Side-chain replacements in a nanobody modelled against a DUF6883 protein

The target was a DUF6883 domain-containing protein from Phenylobacterium sp., and the binder was a 113-residue nanobody. All structures and binding effects described here were model predictions, and experiments might show otherwise.

Target sequence: MRLPKGELAIVDDRKVIDYLLSSTHPIGRHKAQVFKSALGLTAEGAFFFKDELRRAAIEGEAEITGQDAYGVRFRIDFQLTLNSKTAVIRSAWLSPATDQPPVFLTAFVV

Starting nanobody: DVQLQASGGGSVQAGGSLRLSCVASQNISSFKILGWYRQVPGSQRERVALIAGSFIVYAGSVEGRFTISRDNAKNSIYLQMNNLKPEDSAVYYCRAASNPDYWGQGTQVTVSS

Structure prediction before any mutation:
Amino acid sequence: MRLPKGELAIVDDRKVIDYLLSSTHPIGRHKAQVFKSALGLTAEGAFFFKDELRRAAIEGEAEITGQDAYGVRFRIDFQLTLNSKTAVIRSAWLSPATDQPPVFLTAFVV
Amino acid sequence: DVQLQASGGGSVQAGGSLRLSCVASQNISSFKILGWYRQVPGSQRERVALIAGSFIVYAGSVEGRFTISRDNAKNSIYLQMNNLKPEDSAVYYCRAASNPDYWGQGTQVTVSS
């Protein structure tokens, strides 16, 4: 299925820049190292990665992974090619119970 | 609210060149993501070229032949297309990323063999 209101999906720049692709974040640096080794993707490519996440939210095949008082959680897997390398990215999203646009939670290389 | 006006399309023979222009109604210097996309009837719109902060990314089919650029003083985005092939024939759309995105109305490119 498609992510509800995926065309309006919110991807916080700080989560991408300061966490997922940050080499210095106490926890996120482990994900950042995998993005770097698998794709050469670093903080310099943060806007490109944000755009890929937004495209996945619009066009990707979404699967329900859970539901709670905050809303419905979705997984979207997509291929990303950068620096002649290709990896599958698993992204997680929250579709809030309040019928607001979905919010990006996290992503990692599968 | 930003309006984008795409132009510069036309008909050319294979091997020819075209330069597409996209003029924005407002200052574009703050946009981190600007791009050109193309679409043939019955297909999904595909990304051709993207400026994403300091990154420039091209579709593999156009790499080495197409060059995206921006001119903030003219509020414009360009696509220089060289060595055009019949498979490059499409409507080309410019984009400035926002939520939701801003899109130009498109300009037709037709490449004959």
């Amino acid at each position: 299925m498609r992510l509800p209101k995926g065309e309006l999906a919110i991807v916080d720049d700080r989560k991408v820049i300061d966490y997922l692709l940050s080499s210095t974040h106490p926890i996120g640096r482990h994900k950042a190292q995998v993005f770097k080794s698998a794709l050469g993707l670093t903080a310099e490519g943060a806007f490109f990665f944000k755009d890929e996440l937004r495209r996945a939210a619009i066009e990707g095949e979404a699967e329900i992974t859970g539901q709670d008082a905050y809303g419905v959680r979705f997984r979207i897997d997509f291929q990303l090619t950068l620096n002649s390398k290709t990896a599958v990215i698993r992204s997680a999203w929250l579709s809030p119970a309040t019928d607001q646009p979905p919010v990006f939670l996290t992503a990692f290389v599968v | 609210d930003v309006q984008l006006q795409a132009s510069g399309g036309g008909s050319v023979q294979a091997g020819g060149s075209l330069r597409l222009s996209c003029v924005a109604s407002q200052n574009i210097s703050s946009f981190k993501i600007l791009g050109w996309y193309r679409q043939v009837p019955g297909s999904q719109r595909e990304r051709v070229a993207l400026i994403a902060g300091s990154f420039i990314v091209y579709a593999g089919s156009v790499e080495g032949r197409f060059t995206i650029s921006r001119d903030n003083a003219k509020n414009s985005i360009y696509l220089q297309m060289n060595n055009l092939k019949p498979e490059d024939s499409a409507v080309y759309y410019c984009r400035a990323a926002s939520n939701p995105d801003y899109w130009g109305q498109g300009t037709q490119v037709t490449v004959s063999s």

Residues are numbered sequentially along each chain, without an antibody numbering scheme.

The starting nanobody lay against a target helix bearing Phe47, Phe48 and several charged residues. Its first binding loop, CDR1, met target Phe47 through Lys32 and Ile33. CDR2 covered both phenylalanines and reached target Glu44, Gly45 and Leu82. Binder Arg47, in the framework, formed salt bridges with target Asp51 and Glu52. In CDR3, Arg95 paired with target Asp51 and Asp101 with target Arg54, while Asn99 and Pro100 rested on target Leu8. Each round began from the best design so far, called the parent sequence.

1. The first round combined A52R, S54A and F55N in CDR2. Binder Ala52 had packed against target Phe47 and Phe48, Ser54 had grazed target Glu44, and Phe55 had lain against target Glu44, Gly45, Phe48 and Leu82. Relative to the parent sequence, the predicted outcome was a large loss. No reliable pose emerged. Polar side chains may have suited this largely nonpolar patch poorly, but the replacements could not be judged separately.

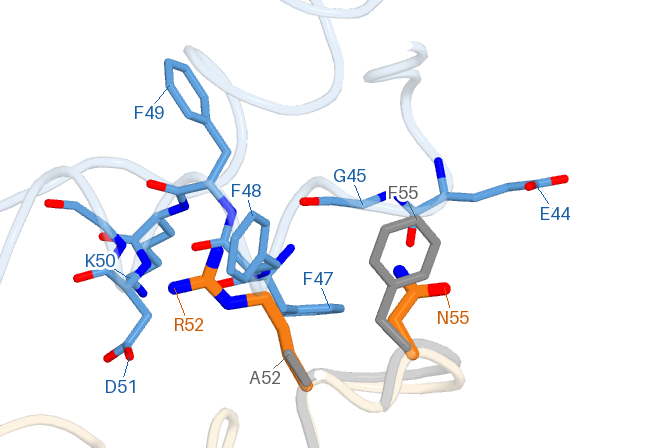
A52R and F55N laid onto the parent's pose near target Glu44, Gly45 and Phe47 to Glu52, with old side chains gray, new ones orange and target residues blue. These views use one predicted model apiece and draw its polar contacts as dashes; the text counts only contacts that most of the models share.

2. A52V enlarged the binder methyl group that sat against target Phe47 and Phe48. Carrying it, the nanobody was predicted to be a much weaker binder than the parent sequence. The model could not place it with confidence. Since valine is also nonpolar, the likely difficulty was too little room for a branched side chain.

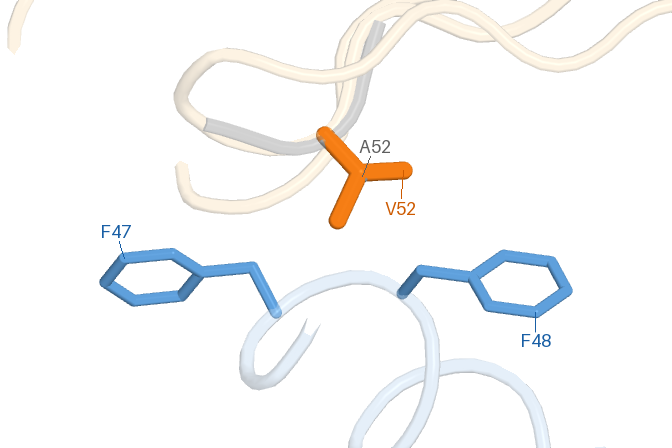
A52V laid onto the parent's pose beside target Phe47 and Phe48.

3. A97V made the same substitution in CDR3, where binder Ala97 had only brushed target Arg54. The variant's interface was predicted to bind far worse. Val97 made glancing contact with target Asp51 and Arg54, while binder Ala52 left both phenylalanines and binder Ile33 left Asp51. The added bulk probably disturbed the seating of neighboring loops.

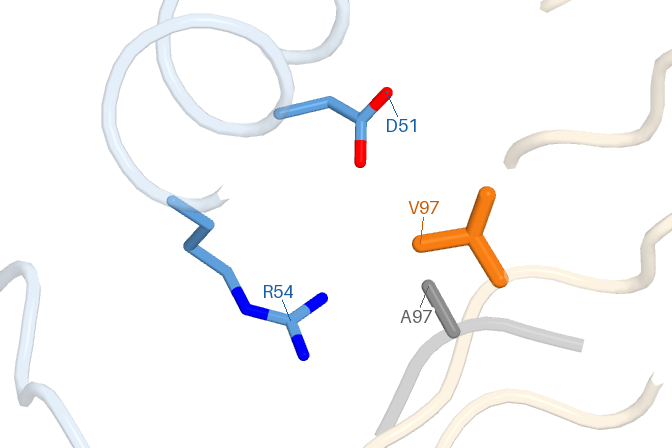
A97V with target Asp51 and Arg54.

4. F55K put lysine in place of the binder ring that lay against target Glu44, Gly45, Phe48 and Leu82. In the model, this sharply reduced binding. No dependable pose was found. Lysine might in principle pair with Glu44, but a flexible, charged chain was probably a poor substitute for a broad hydrophobic surface, as asparagine may have been in round 1.

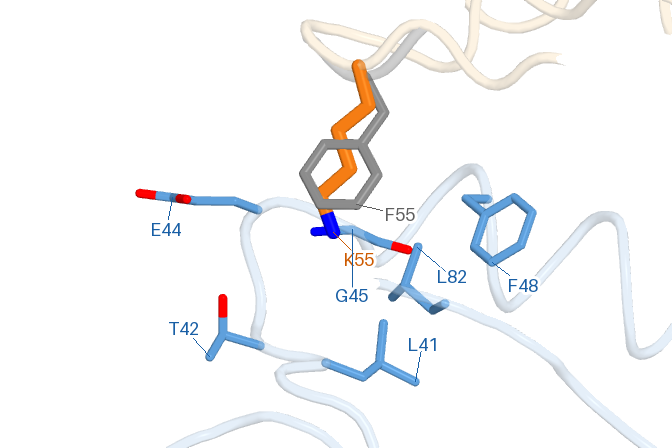
F55K laid onto the parent's pose among target Leu41, Thr42, Glu44, Gly45, Phe48 and Leu82.

5. G53I added a side chain in CDR2, where binder Gly53 had made only faint contact with target Phe47. The predicted outcome was a gain, and the variant became the parent sequence. The nanobody shifted, and Ile53 formed a backbone hydrogen bond with target Glu44. Binder Ile33 gained packing on target Gly45 and Phe48, and framework Tyr37 hydrogen-bonded to target Asp51. Binder Lys32 and Ala52 left target Phe47, and Ile33 left Asp51. Isoleucine may have acted by restricting the loop's shape, since its side chain made no evident contact.

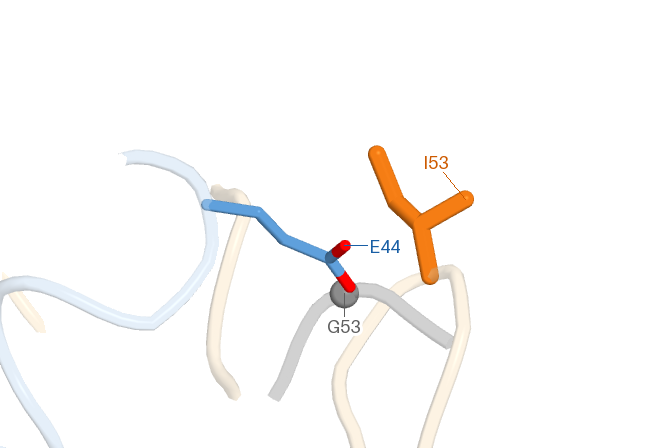
G53I near target Glu44, with the earlier binder laid onto the new pose.

6. R95L, N99I and D101E were introduced together in CDR3. In the shifted pose, binder Arg95 had a salt bridge with target Asp51, Asn99 packed against and hydrogen-bonded to target Asp13, and Asp101 had no lasting contact. The variant was predicted to be a stronger binder and was carried forward. Leu95 packed on target Phe47, and Ile99 on target Asp13 and Ile17. The longer Glu101 reached target Phe47 and formed a salt bridge with target Arg54. Binder Tyr37 and Leu50 also closed in on Phe47. Fuller burial of that ring plausibly outweighed the lost polar bonds, though no single replacement could take the credit.

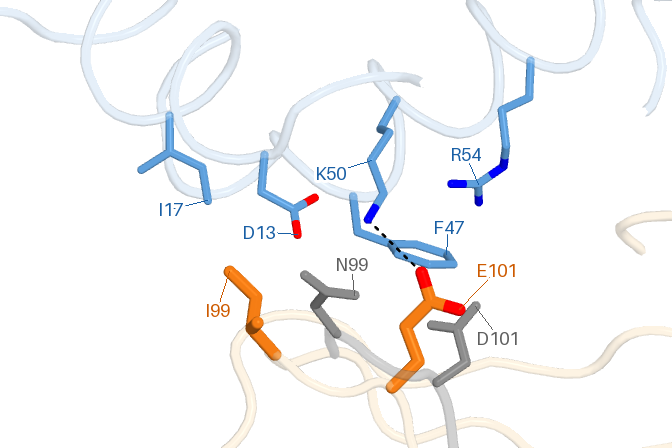
N99I and D101E with target Asp13, Ile17, Phe47, Lys50 and Arg54.

7. L95A shortened the binder leucine that now packed on target Phe47. The resulting interface was computed to bind far worse. Ala95 kept no steady contact, binder Ile33 and Leu50 also lost Phe47, and binder Tyr37 stopped packing on target Asp51. Leucine therefore appeared to support a whole cluster around the ring, which a methyl group was too short to do.

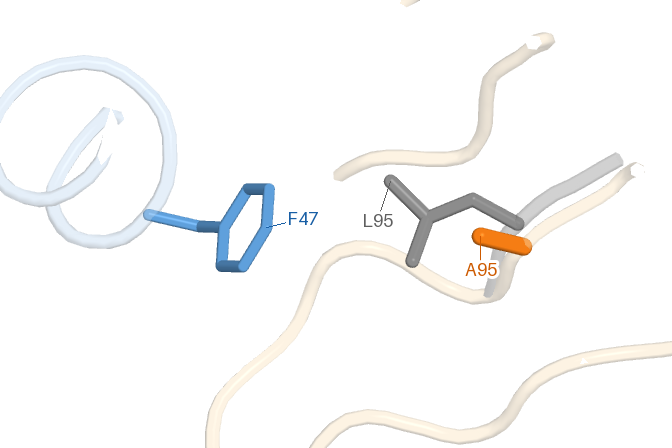
L95A beside target Phe47.

8. I33R placed arginine in CDR1, where binder Ile33 packed against target Gly45 and Phe47. The replacement greatly reduced predicted binding. The complex had no trustworthy pose. A long, charged side chain was probably hard to accommodate at the edge of the hydrophobic cluster.

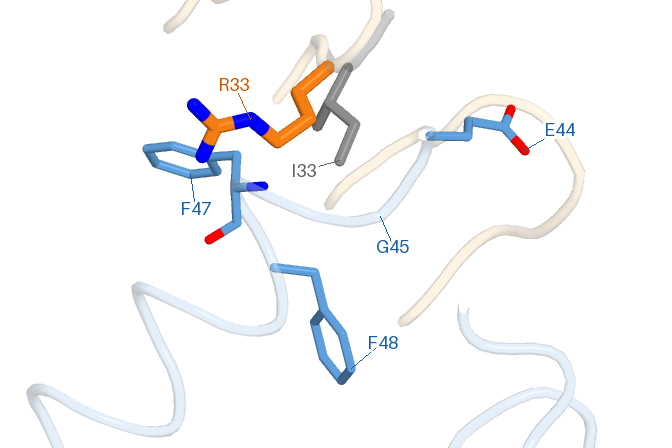
I33R laid onto the parent's pose near target Glu44, Gly45, Phe47 and Phe48.

9. S54K changed a binder serine that now hydrogen-bonded to target Glu44 through both backbone and side chain. Against the parent sequence, the modelled outcome was a large loss. Lys54 did not pair with the glutamate and merely grazed target Asn83. Some new packing appeared, including binder Trp103 on target Phe47, but binder Ile33, Arg47 and Leu50 lost target Gly45, Phe48 and Phe47, respectively. The serine's short-range bonds had probably helped hold CDR2 in register.

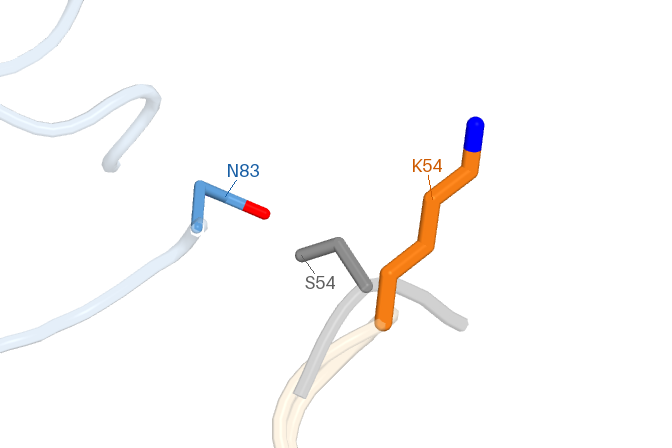
S54K near target Asn83, with the earlier binder laid onto the new pose.

10. I99T put a smaller, polar residue where binder Ile99 packed on target Asp13 and Ile17. The variant was predicted to bind about as well as the parent sequence, which was retained. Thr99 lost Ile17 but kept its packing on Asp13 and added a hydrogen bond to it. One kind of contact apparently compensated for the other.

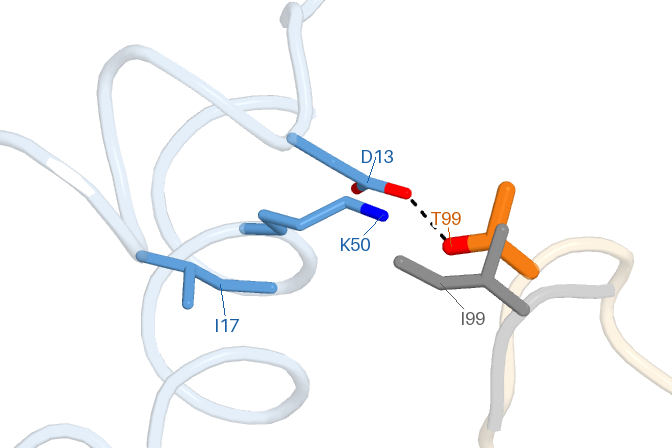
I99T with target Asp13, Ile17 and Lys50.

11. S54R offered arginine in place of the binder serine bonded to target Glu44. The variant's interface was predicted to bind worse. Binder Arg54 kept the backbone hydrogen bond, packed on Glu44 and formed a salt bridge with it. Keeping hold of Glu44 may explain why it fared less badly than lysine, but a flexible ion pair seemed to be worth less than the compact serine bond.

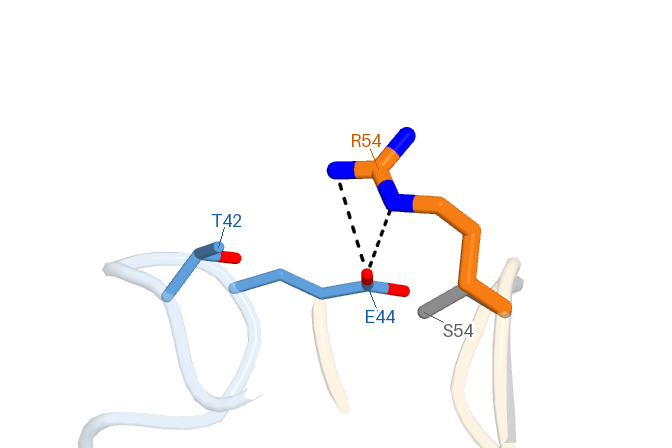
S54R with target Thr42 and Glu44.

12. I33V, V57I and L95F resized three nonpolar binder residues. Ile33 had touched target Gly45 and Phe47, Val57 target Phe48, and Leu95 target Phe47. Together they greatly reduced modelled binding. Val33 moved to target Glu44, Ile57 touched Leu82 as well as Phe48, and Phe95 stayed on Phe47, which binder Leu50 no longer reached. The larger side chains may have crowded the cluster, although their separate effects were unknown.

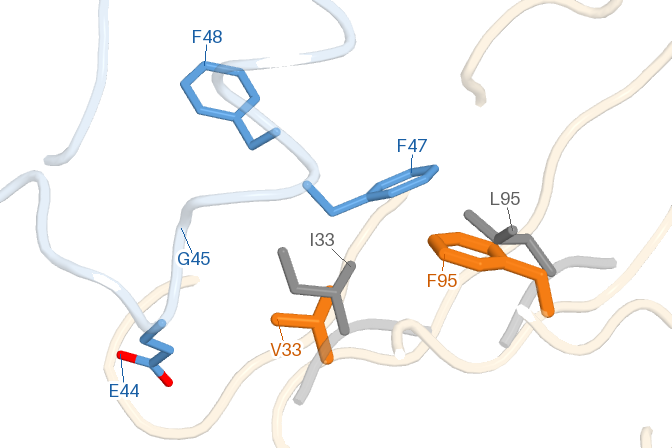
I33V and L95F with target Glu44, Gly45, Phe47 and Phe48.

13. I53V, F55Y and E101Q were conservative replacements made together. Binder Ile53 had a backbone bond to target Glu44, Phe55 packed on target Glu44, Gly45 and Leu82, and Glu101 touched target Phe47 and paired with target Arg54. The predicted outcome was a large loss. No convincing pose remained to show why. Removing the charge at 101, adding a hydroxyl at 55 or trimming 53 could each have contributed.

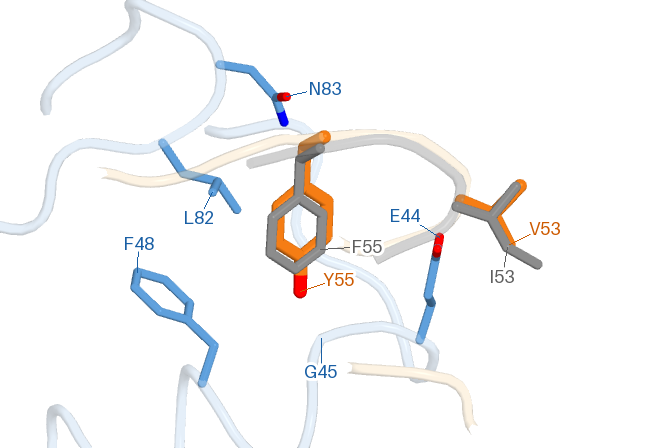
F55Y and I53V with target Glu44, Gly45, Phe48, Leu82 and Asn83.

14. The next round combined L50Y, A52P and I99Y. Binder Leu50 had packed on target Phe47 and Phe48, Ala52 on target Glu44, and Ile99 on target Asp13 and Ile17. This variant was expected to be a much weaker binder than the parent sequence. Its position on the target was uncertain. The tyrosines added bulk and proline constrained the CDR2 backbone, so several explanations were possible.

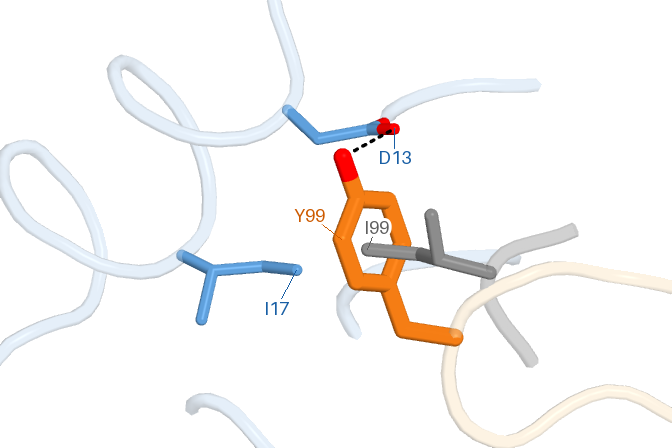
I99Y with target Asp13 and Ile17.

15. S98G removed a CDR3 side chain that had no steady contact with the target. The interface was predicted to bind better, and this variant became the parent sequence. Gly98 had no steady contact either, so the contacts did not explain the gain. Glycine may have let the loop adopt a less strained turn.

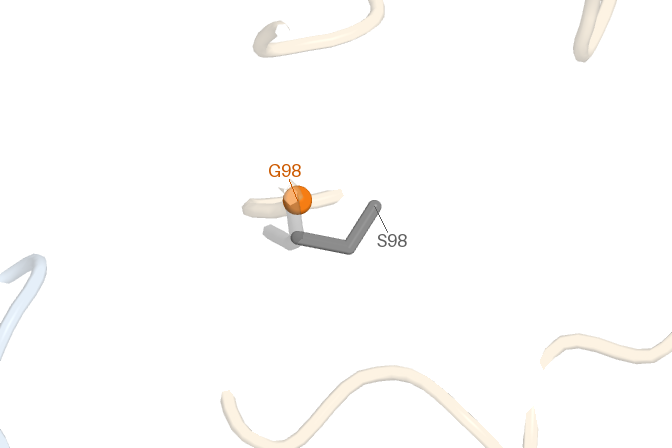
S98G, with no target residue close enough to be drawn.

16. I33V, alone this time, removed a methyl group from the binder residue packed on target Gly45 and Phe47. It left predicted binding essentially unchanged, and Ile33 was kept. Val33 gave up Gly45 but held Phe47, apparently the more important contact. This suggested that the loss in round 12 owed more to V57I, L95F or the combination.

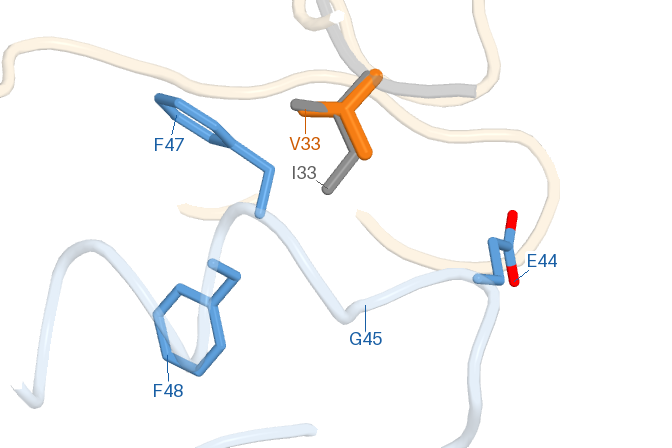
I33V with target Glu44, Gly45, Phe47 and Phe48.

17. A97I enlarged binder Ala97, which by now packed on target Phe47. The computed outcome was a large loss. Ile97 still touched the ring, but binder Ile33 lost target Gly45 and Phe47, and binder Tyr37 lost its packing on target Asp51. As with valine in round 3, a branched residue here seemed to displace its neighbors.

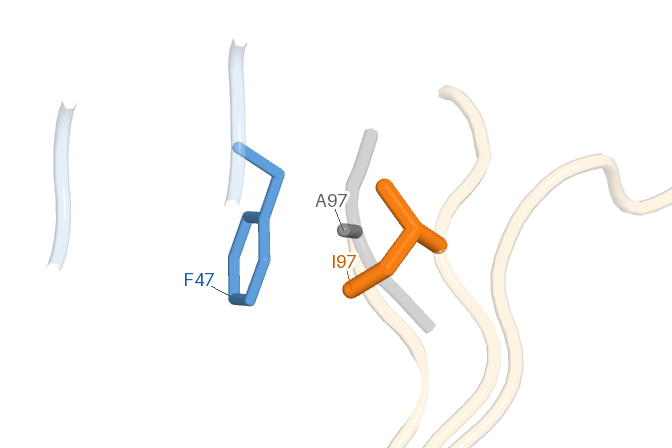
A97I beside target Phe47.

18. S54R was tried again, now alongside Gly98, with binder Ser54 still hydrogen-bonded to target Glu44. The nanobody was predicted to be a weaker binder than the parent sequence. The arginine again made its backbone bond, packing and salt bridge with Glu44. The repeat supported the inference that charge complementarity here did not make up for losing the serine.

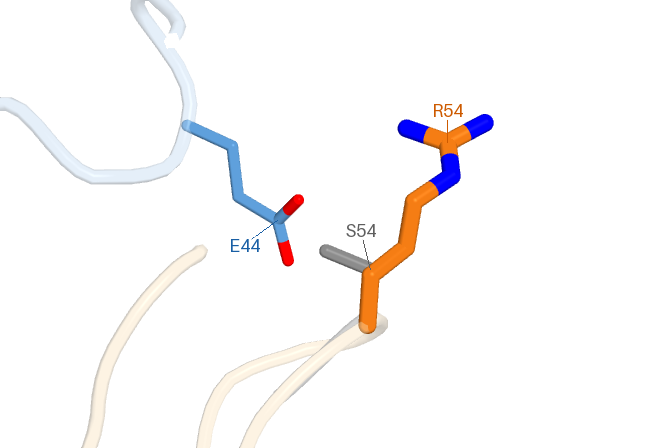
S54R beside target Glu44.

19. L50Y was tested alone, replacing the binder leucine that lay against target Phe47 and Phe48. The variant's interface was modelled to bind far worse. Tyr50 touched both rings and hydrogen-bonded to target Asp51, and binder Ile33 gained target Phe48, but binder Tyr37 stopped packing on Asp51. The contacts explained the size of the loss poorly, though the rigid ring may have crowded a space that leucine fitted.

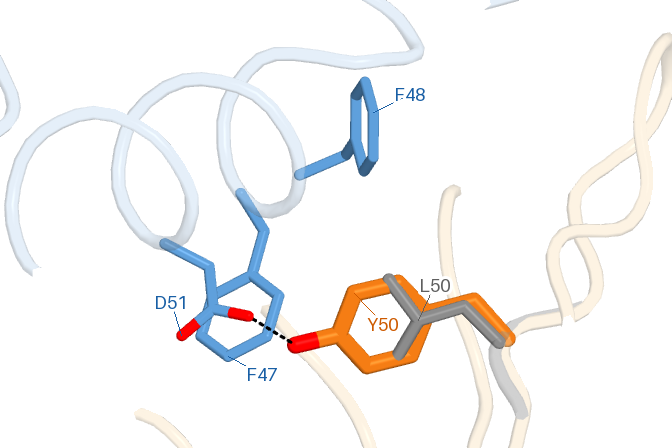
L50Y with target Phe47, Phe48 and Asp51.

The best design was the one from round 15, carrying G53I, R95L, S98G, N99I and D101E. It was predicted to bind far better than the starting nanobody, with a confidently modelled interface.

Final nanobody: DVQLQASGGGSVQAGGSLRLSCVASQNISSFKILGWYRQVPGSQRERVALIAISFIVYAGSVEGRFTISRDNAKNSIYLQMNNLKPEDSAVYYCLAAGIPEYWGQGTQVTVSS

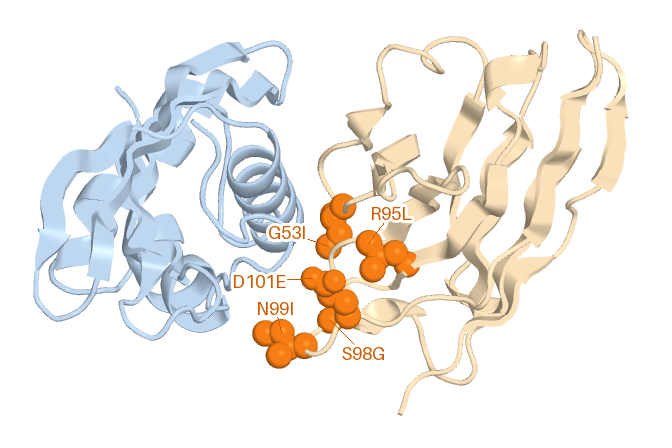
The whole final complex, with the target pale blue, the binder pale orange and side chains that differ from the start shown as orange spheres.

The predictions favored a close, mostly aliphatic fit around target Phe47 and Phe48. Binder Ile33, Tyr37, Leu50, Leu95 and Ala97 surrounded Phe47, while Leu50 and Val57 covered Phe48. Leucine was preferred at binder positions 50 and 95, alanine at 52 and 97, and isoleucine or valine at 33. At the target's Glu44 and Gly45 loop, the favored CDR2 had isoleucine at 53, a hydrogen-bonding serine at 54 and a phenylalanine at 55 reaching target Leu82.

Polar partners completed the modelled interface. Binder Arg47 paired with target Asp51 and Glu52, Tyr37 hydrogen-bonded to Asp51, and Glu101 paired with target Lys50 and Arg54, although none of these was tested alone. In CDR3, glycine was favored at 98, and position 99 accepted isoleucine or threonine against target Asp13.

The predictions argued against positive charges at binder positions 33, 54 and 55, despite the nearby target Glu44. They also disfavored extra bulk at 50, 52 and 97 and shortening Leu95. An added hydrogen bond or salt bridge did not by itself improve predicted binding, and fit around the target's two phenylalanines was generally the better guide.